Fitting a minibinder to a helical surface of a RidA protein

A binder for this site has to cover nonpolar side chains, including proline, valine, alanine and methionine, while accommodating the serines, aspartates and arginines around them. Burying hydrocarbon is generally favorable, but a polar group stripped of water needs a new partner. The target is a RidA family protein from Actinomycetes, and the binder has 73 residues and three helices. All structures and binding effects here are computed rather than measured, and may be mistaken.

Target sequence: MSRRSIEIPGLHHGKAPIPQASLVGPLLVSSGINGLDPDSGTVPETVDGQVSLIFSNIGRILEAAGGAVGDIAKLTFFVRDRAARAVIDPHWVAMFPDAASRPARHTLEQPLADPLLIQCELIAYVAAL

Starting binder: NNNSYYLTKSEKENMLKVAKEGYAAAKKSYKAKGLDIKKAVSDYEDFLKFIEAMHKGDQEEADRLLAEFLAKQ

Co-folded model of the target and the binder:
Amino acid sequence: MSRRSIEIPGLHHGKAPIPQASLVGPLLVSSGINGLDPDSGTVPETVDGQVSLIFSNIGRILEAAGGAVGDIAKLTFFVRDRAARAVIDPHWVAMFPDAASRPARHTLEQPLADPLLIQCELIAYVAAL
Amino acid sequence: NNNSYYLTKSEKENMLKVAKEGYAAAKKSYKAKGLDIKKAVSDYEDFLKFIEAMHKGDQEEADRLLAEFLAKQ
């Protein structure tokens, strides 16, 4: 079973030498997923904008790994303020509209490096692999 | 002030894309299980109304639509 780093042009962790995600066989595990726009290189000032980009970036990570939203087992959110959960909910329902088939979800309050208001981690099992 | 469901044009476009893909996957799953896809189609159409309410800044309508949507899950 080999390990492959998943890289996405424009998505980075500053100068840290870490990939966007790591794929070990069918197991996909992300690094911190930020509300970073890979085209402009900017992070929006609002939690709304950062959540919107996090969900887009989840899609990019899955595509790069050969997976799909149905392969997601868990999303973990790290927030400065738990009020962000209400902002997450509509995007979450959009991505996982079948209530009988949603991944696990957990939200933890913690400090984040500026300008991050929210960060996400993903665990997925890529069934096609 | 933006802890509510307001969406910019760009955020609306992102959420529409995510919803289209999520509901396409839900319909495909229902078909594979032999389940009626009419509910998935109807739920998608209702969710589009919710996205529009958020984009317009109609917080009361957005709250109502999301609550109704979650209640019928």

At the start, binder helix 1 runs from target Gly49 and Ser52 past Ala94 to Pro97. Helices 2 and 3 set phenylalanines against target Pro90, Val93 and Ala94. Each design is made from, and compared with, the parent sequence, meaning the best binder so far. Mutations are always in the binder.

The first design has glutamine in place of Phe47 and histidine in place of Leu70. Predicted affinity decreases sharply. In the parent, Phe47 of helix 2 rests against target Val93 and Ala94, while Leu70 of helix 3 grazes that valine. The variant cannot be placed reliably, so its contacts are unknown. Polar groups probably suit this nonpolar patch poorly, though either mutation could be responsible.

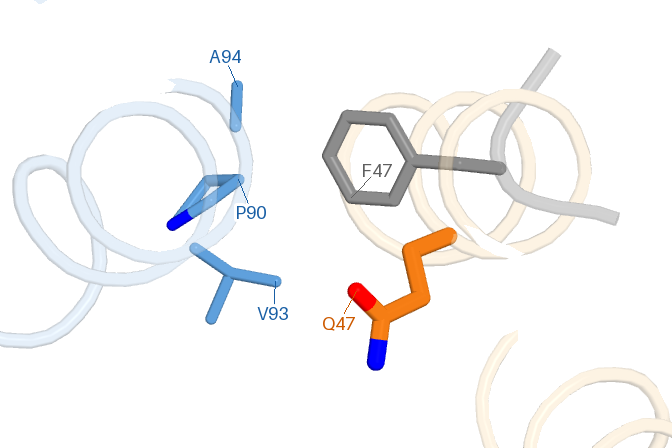
Glutamine in place of Phe47 is laid onto the parent's pose near target Pro90, Val93 and Ala94, with the old side chain gray, the new one orange and target residues blue. These views use one predicted model apiece and draw its polar contacts as dashes; the text goes by what most predictions agree on, which may be fewer bonds.

With leucine in place of Gly22 and isoleucine in place of Ala25, predicted affinity is much lower. Both original residues belong to helix 1, where Gly22 skims target Ala94, Met95 and Pro97, and Ala25 skims target Val69. No dependable complex emerges. The helix may pass too close to the target to admit larger side chains.

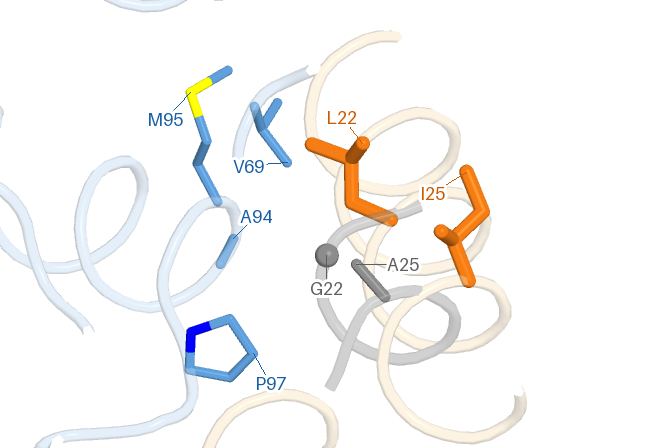
Leucine in place of Gly22 and isoleucine in place of Ala25 are overlaid on the parent's pose beside target Val69, Ala94, Met95 and Pro97.

Methionine in place of Ala19 greatly decreases predicted affinity. The alanine methyl group, on helix 1, sits against target Ala94, and with methionine the binding arrangement becomes uncertain. A lack of room is the likely cause.

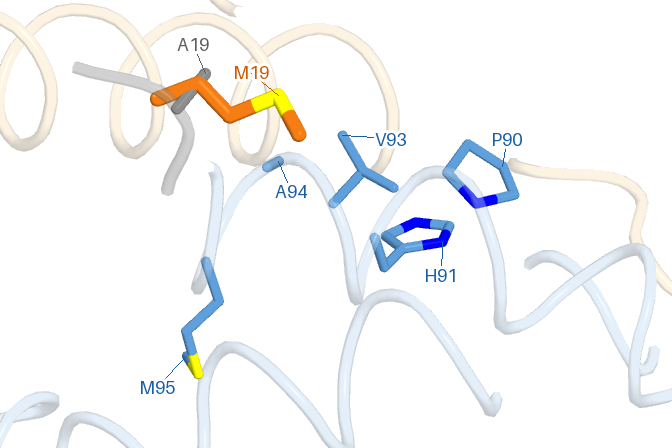
Methionine in place of Ala19 appears on the parent's pose near target Val93, Ala94 and Met95.

Next come phenylalanine in place of Gly22 and lysine in place of Tyr30, and predicted affinity is far lower. Tyr30, on helix 1, only brushes target Asp98 in the parent, and the variant has no trustworthy placement. An aromatic ring could crowd the target where glycine approaches it, but the lysine's effect cannot be separated.

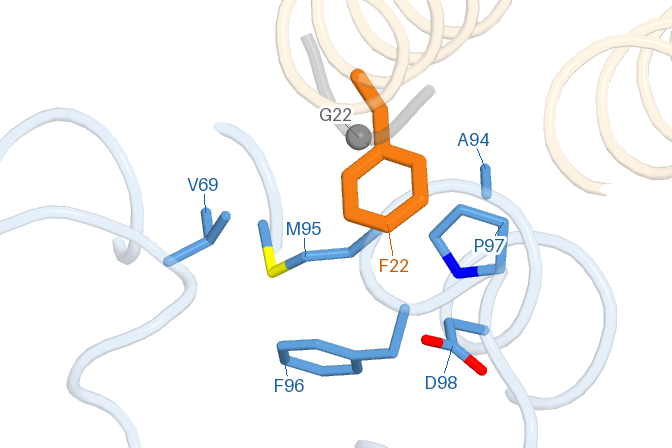
Phenylalanine in place of Gly22 is laid onto the parent's pose among target Val69, Ala94, Met95 and Pro97.

Tyrosine in place of Phe69 brings a large decrease in predicted affinity. The parent's ring, on helix 3, lies against target Val93. Tyrosine adds only a hydroxyl, yet the complex is no longer modelled with confidence. Perhaps that group would be buried without a hydrogen-bond partner.

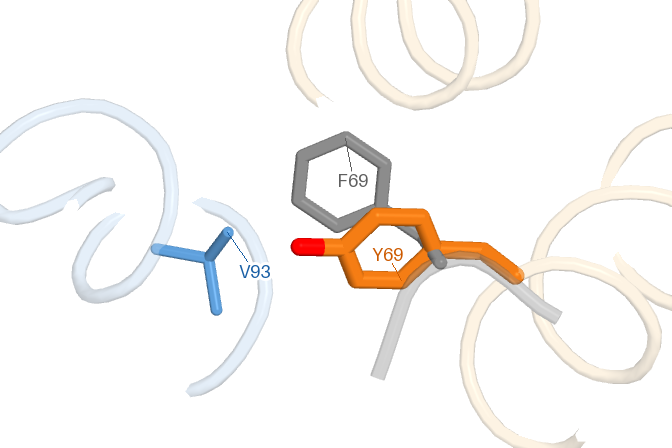
Tyrosine in place of Phe69 is shown on the parent's pose with target Val93.

With leucine in place of Glu21, predicted affinity increases. The glutamate on helix 1 has no lasting contact, whereas leucine reaches target Val69. Binder Asn14 also settles against target Ser56. Leucine plausibly helps by covering the valine without the cost of dehydrating a charge. This design becomes the parent sequence.

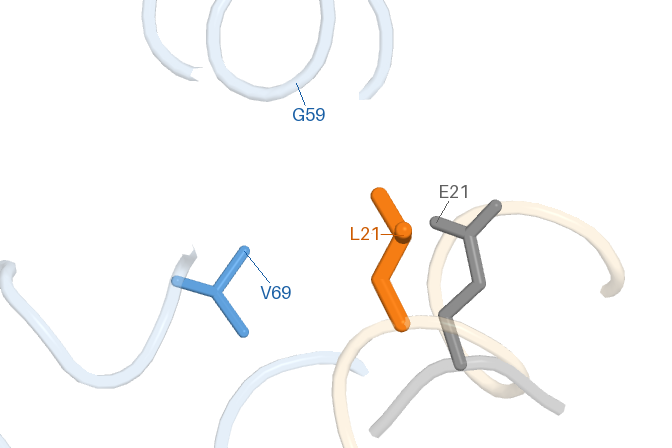
Leucine in place of Glu21 is shown with target Gly59 and Val69.

Phenylalanine in place of Ala25, together with tryptophan in place of Gln73, makes predicted affinity much lower. Ala25 lightly touches target Val69 and Gly70. Gln73, the binder's last residue, lies against target Ala99 and hydrogen-bonds to Arg102 and the backbone of Pro97. The variant's position is unresolved, and crowding, lost hydrogen bonds or both might explain the result.

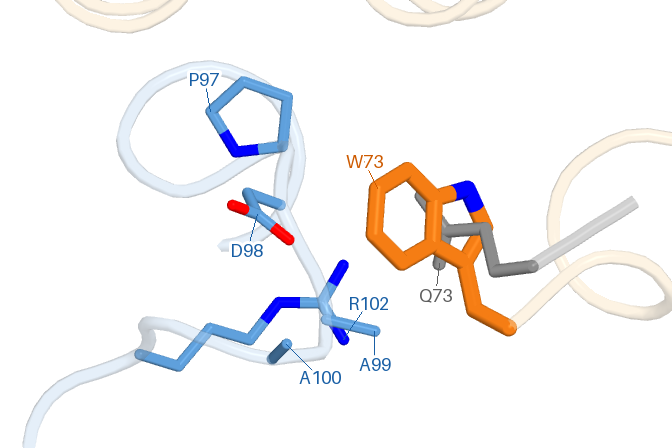
Tryptophan in place of Gln73 is overlaid on the parent's pose near target Pro97, Ala99 and Arg102.

Glutamate in place of Lys17 decreases predicted affinity steeply. The lysine, on helix 1, sits near the similarly charged target Arg60, so a negative charge might seem attractive. However, glutamate forms no persistent contact, and the distant binder Gln73 loses its hydrogen bond to target Pro97 and its packing with Ala99. The local contacts do not explain this outcome.

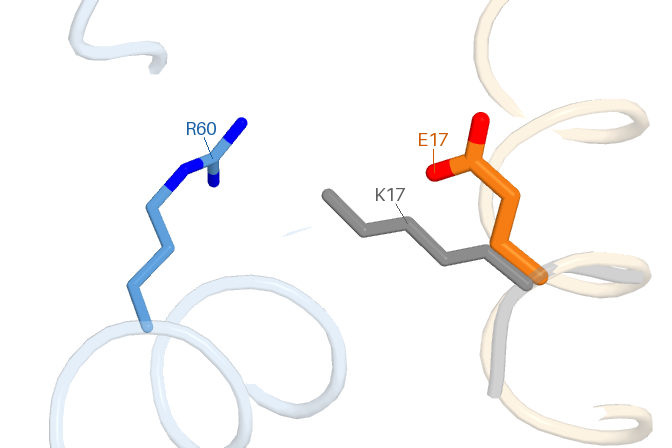
Glutamate in place of Lys17 is shown with target Arg60.

For phenylalanine in place of Glu11 and serine in place of Gly22, predicted affinity is far lower. Glu11, on helix 1, leans on target Ser52 in the parent, and no reliable structure shows the new contacts. Every replacement tried for Gly22 accompanies a large loss, which suggests a tight fit, although none is tested alone.

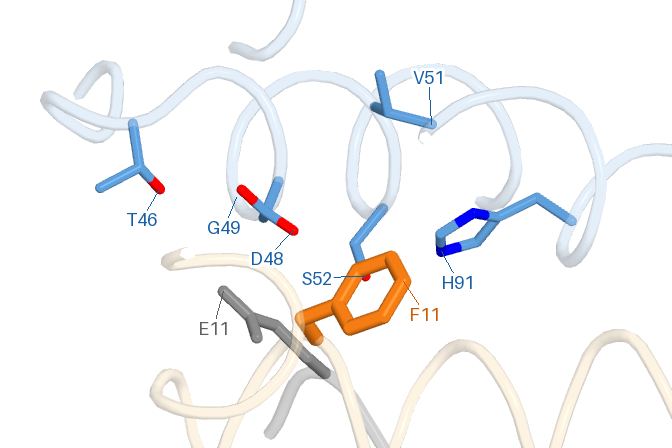
Phenylalanine in place of Glu11 appears on the parent's pose near target Asp48, Gly49, Ser52 and His91.

Another design carries histidine in place of Asn14 and glutamine in place of Met15, both on helix 1. Predicted affinity decreases greatly. Asn14 hydrogen-bonds to target Ser52 and touches Ser56, while Met15 covers target Pro90 and His91. The variant has no well-defined binding mode. Histidine may disturb the hydrogen bond, and glutamine may be too polar to stand in for methionine.

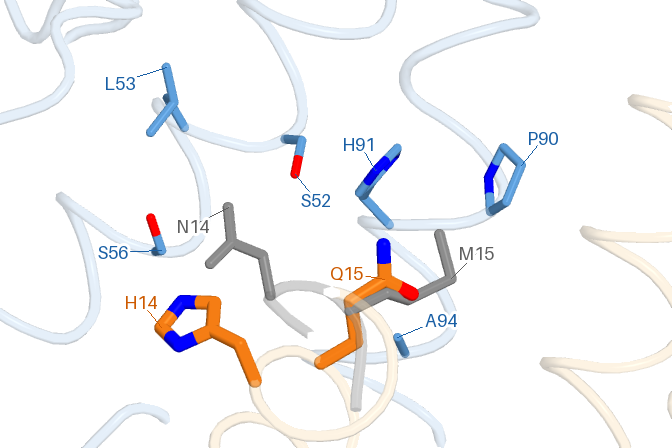
Histidine in place of Asn14 and glutamine in place of Met15 are laid onto the parent's pose near target Ser52, Ser56, Pro90 and His91.

Serine in place of Ala25 and methionine in place of Phe50 give higher predicted affinity. Serine still grazes target Val69 and Gly70, and methionine, on helix 2, keeps the contact with target Pro90. Elsewhere, binder Glu11 gains a backbone hydrogen bond with target Ser52, and binder Phe47 and Phe69 take over from Tyr23 against target Pro97. The benefit may come from a small resettling of the interface, and neither mutation can be credited alone. Both enter the parent sequence.

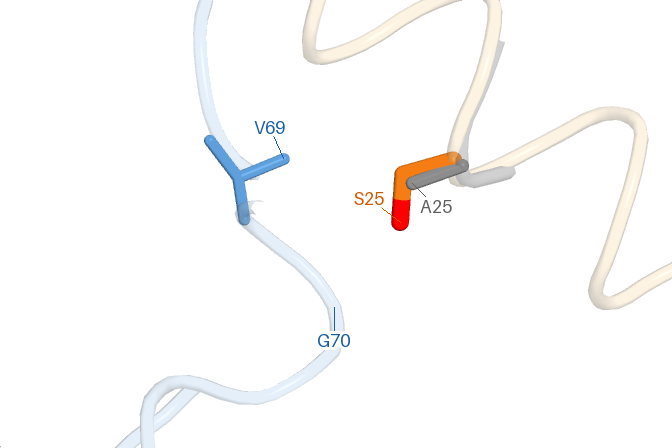
Serine in place of Ala25 is shown with target Val69 and Gly70.

With phenylalanine in place of Ala19, predicted affinity is much lower. The alanine now only brushes target Ala94, but the ring leaves the binder without a convincing placement. As with methionine here, the simplest reading is that a large side chain does not fit.

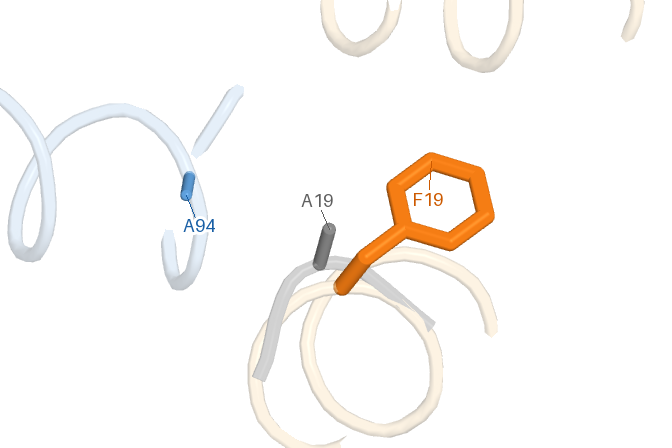
Phenylalanine in place of Ala19 is shown with target Ala94.

Alanine in place of Ser29 and lysine in place of Leu70 sharply decrease predicted affinity. The parent's contacts are slight: Ser29, on helix 1, with target Asp98, and Leu70 with target Val93. The new ones cannot be assigned. Both designs that make binder position 70 polar fare badly, hinting that leucine supports the fold or the interface, but each includes another mutation.

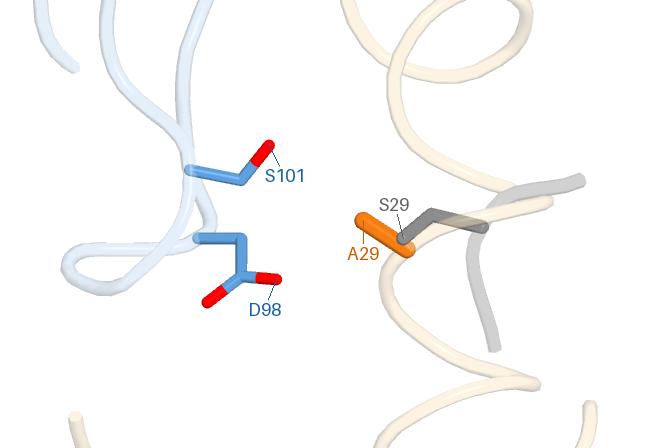
Alanine in place of Ser29 is overlaid on the parent's pose beside target Asp98 and Ser101.

With arginine in place of Tyr30 and isoleucine in place of Phe47, predicted affinity is higher. Arginine gives up the tyrosine's faint contact with target Asp98 and finds no steady partner. Isoleucine holds target Val93 and Ala94 while releasing Pro97, and binder Leu66, on helix 3, now meets Val93. A more compact nonpolar residue may let its neighbors approach, though arginine could also contribute. Both mutations are carried forward.

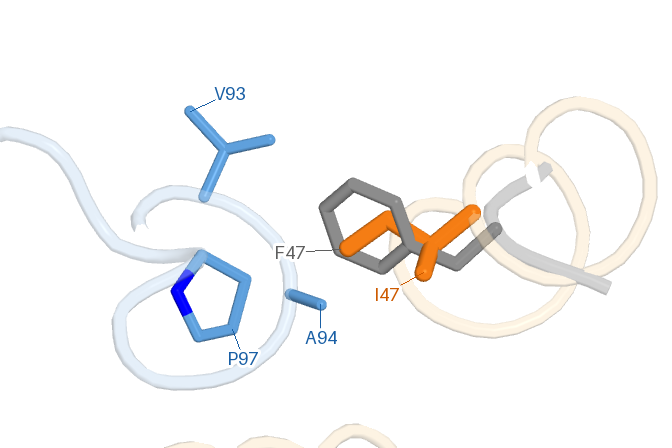
Isoleucine in place of Phe47 is shown with target Val93, Ala94 and Pro97.

Valine in place of both Ile47 and Leu66 decreases predicted affinity. Binder Val47 retains target Ala94 but loses Val93, and binder Val66 leaves Val93 to skim target Pro90. Binder Met50 picks up contact with Val93, apparently without compensating. The shorter side chains probably cover this patch less completely.

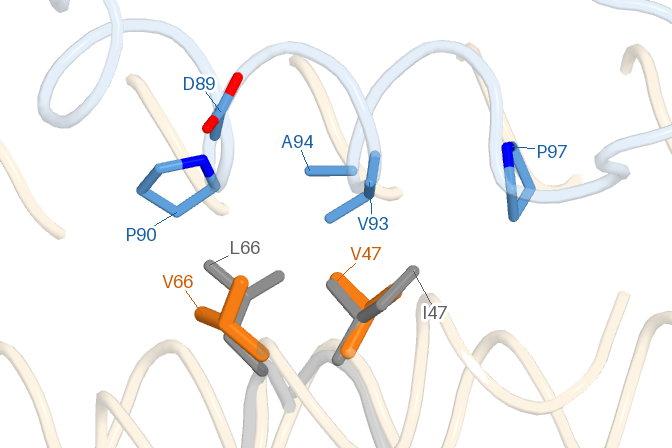
Valines in place of Ile47 and Leu66 are shown with target Pro90, Val93 and Ala94.

Leucine in place of Tyr5 and alanine in place of Met50 leave predicted affinity far lower. Leucine, in the binder's opening loop, preserves the tyrosine's contact with target Pro90, but alanine no longer reaches that proline. Binder Leu66 also loses target Val93, while binder Ser25 gains a hydrogen bond to the backbone of target Gly70. Thinner packing is a possible cause, but the loss cannot be assigned to either mutation.

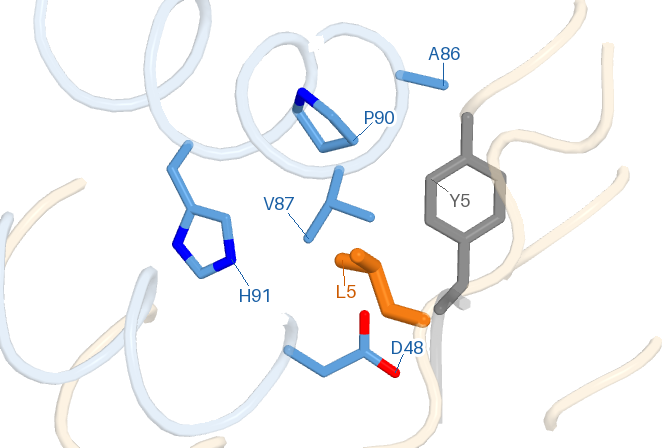
Leucine in place of Tyr5 is shown with target Asp48, Pro90 and His91.

With tryptophan in place of Tyr5 and asparagine in place of Ser29, predicted affinity is about the same. Tryptophan trades packing against target Pro90 for a glancing contact with Asp48. Asparagine hydrogen-bonds to target Ser101, whereas the parent's serine has no stable contact. These changes may cancel, or both may matter little. The parent sequence is retained.

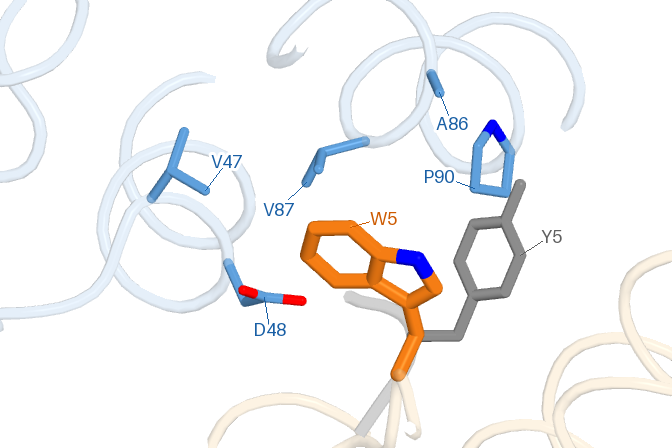
Tryptophan in place of Tyr5 is shown with target Asp48, Ala86 and Pro90.

Threonine in place of Ser4 and glycine in place of Met50 leave predicted affinity essentially unchanged. The loop residue loses a light touch on target Asp48, and glycine loses methionine's contact with target Pro90. That contact thus seems dispensable here, so its absence alone is unlikely to explain the earlier alanine-containing design. The contacts do not settle the difference, and neither mutation is kept.

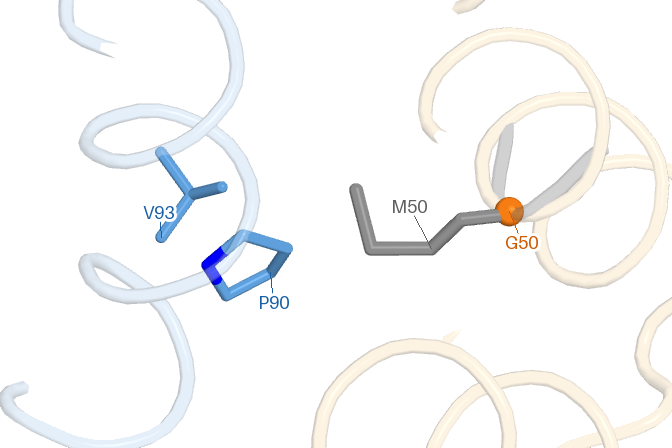
Glycine in place of Met50 is shown with target Pro90 and Val93.

The best design has leucine in place of Glu21, serine in place of Ala25, arginine in place of Tyr30, isoleucine in place of Phe47 and methionine in place of Phe50. Its predicted affinity is much higher than that of the starting binder, and its interface is modelled with confidence.

Final binder: NNNSYYLTKSEKENMLKVAKLGYASAKKSRKAKGLDIKKAVSDYEDILKMIEAMHKGDQEEADRLLAEFLAKQ

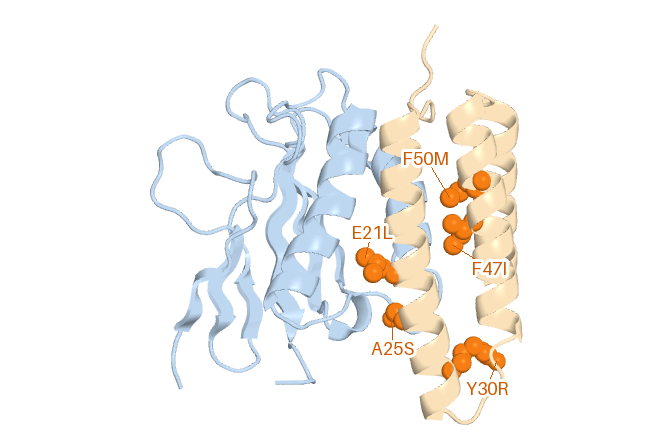
The whole final complex shows the target in pale blue and the binder in pale orange, with side chains that differ from the start as orange spheres.

The predictions favor a binder that covers this target's nonpolar surface with closely sized side chains. Binder Leu21 meets target Val69, binder Ile47, Leu66 and Phe69 gather around target Val93, and binder Val18 lies against target Phe55, Ala94 and Met95. Binder Tyr5, Met15, Met50 and Met54 cover target Pro90, with some latitude at positions 5 and 50. At the polar margins, the predictions favor keeping binder Glu11 and Asn14 beside the target's serines, binder Gln73 hydrogen-bonded to target Ala99 and Arg102, and lysine over glutamate at binder position 17.

They also favor small residues at binder positions 19, 22 and 25, where helix 1 passes close to the target. The changes to avoid are bulk at those positions, a hydroxyl on Phe69, polar residues at 47 or 70, and shortening both 47 and 66 to valine. The evidence is most direct at binder positions 17, 19, 21 and 69, where mutations are made singly.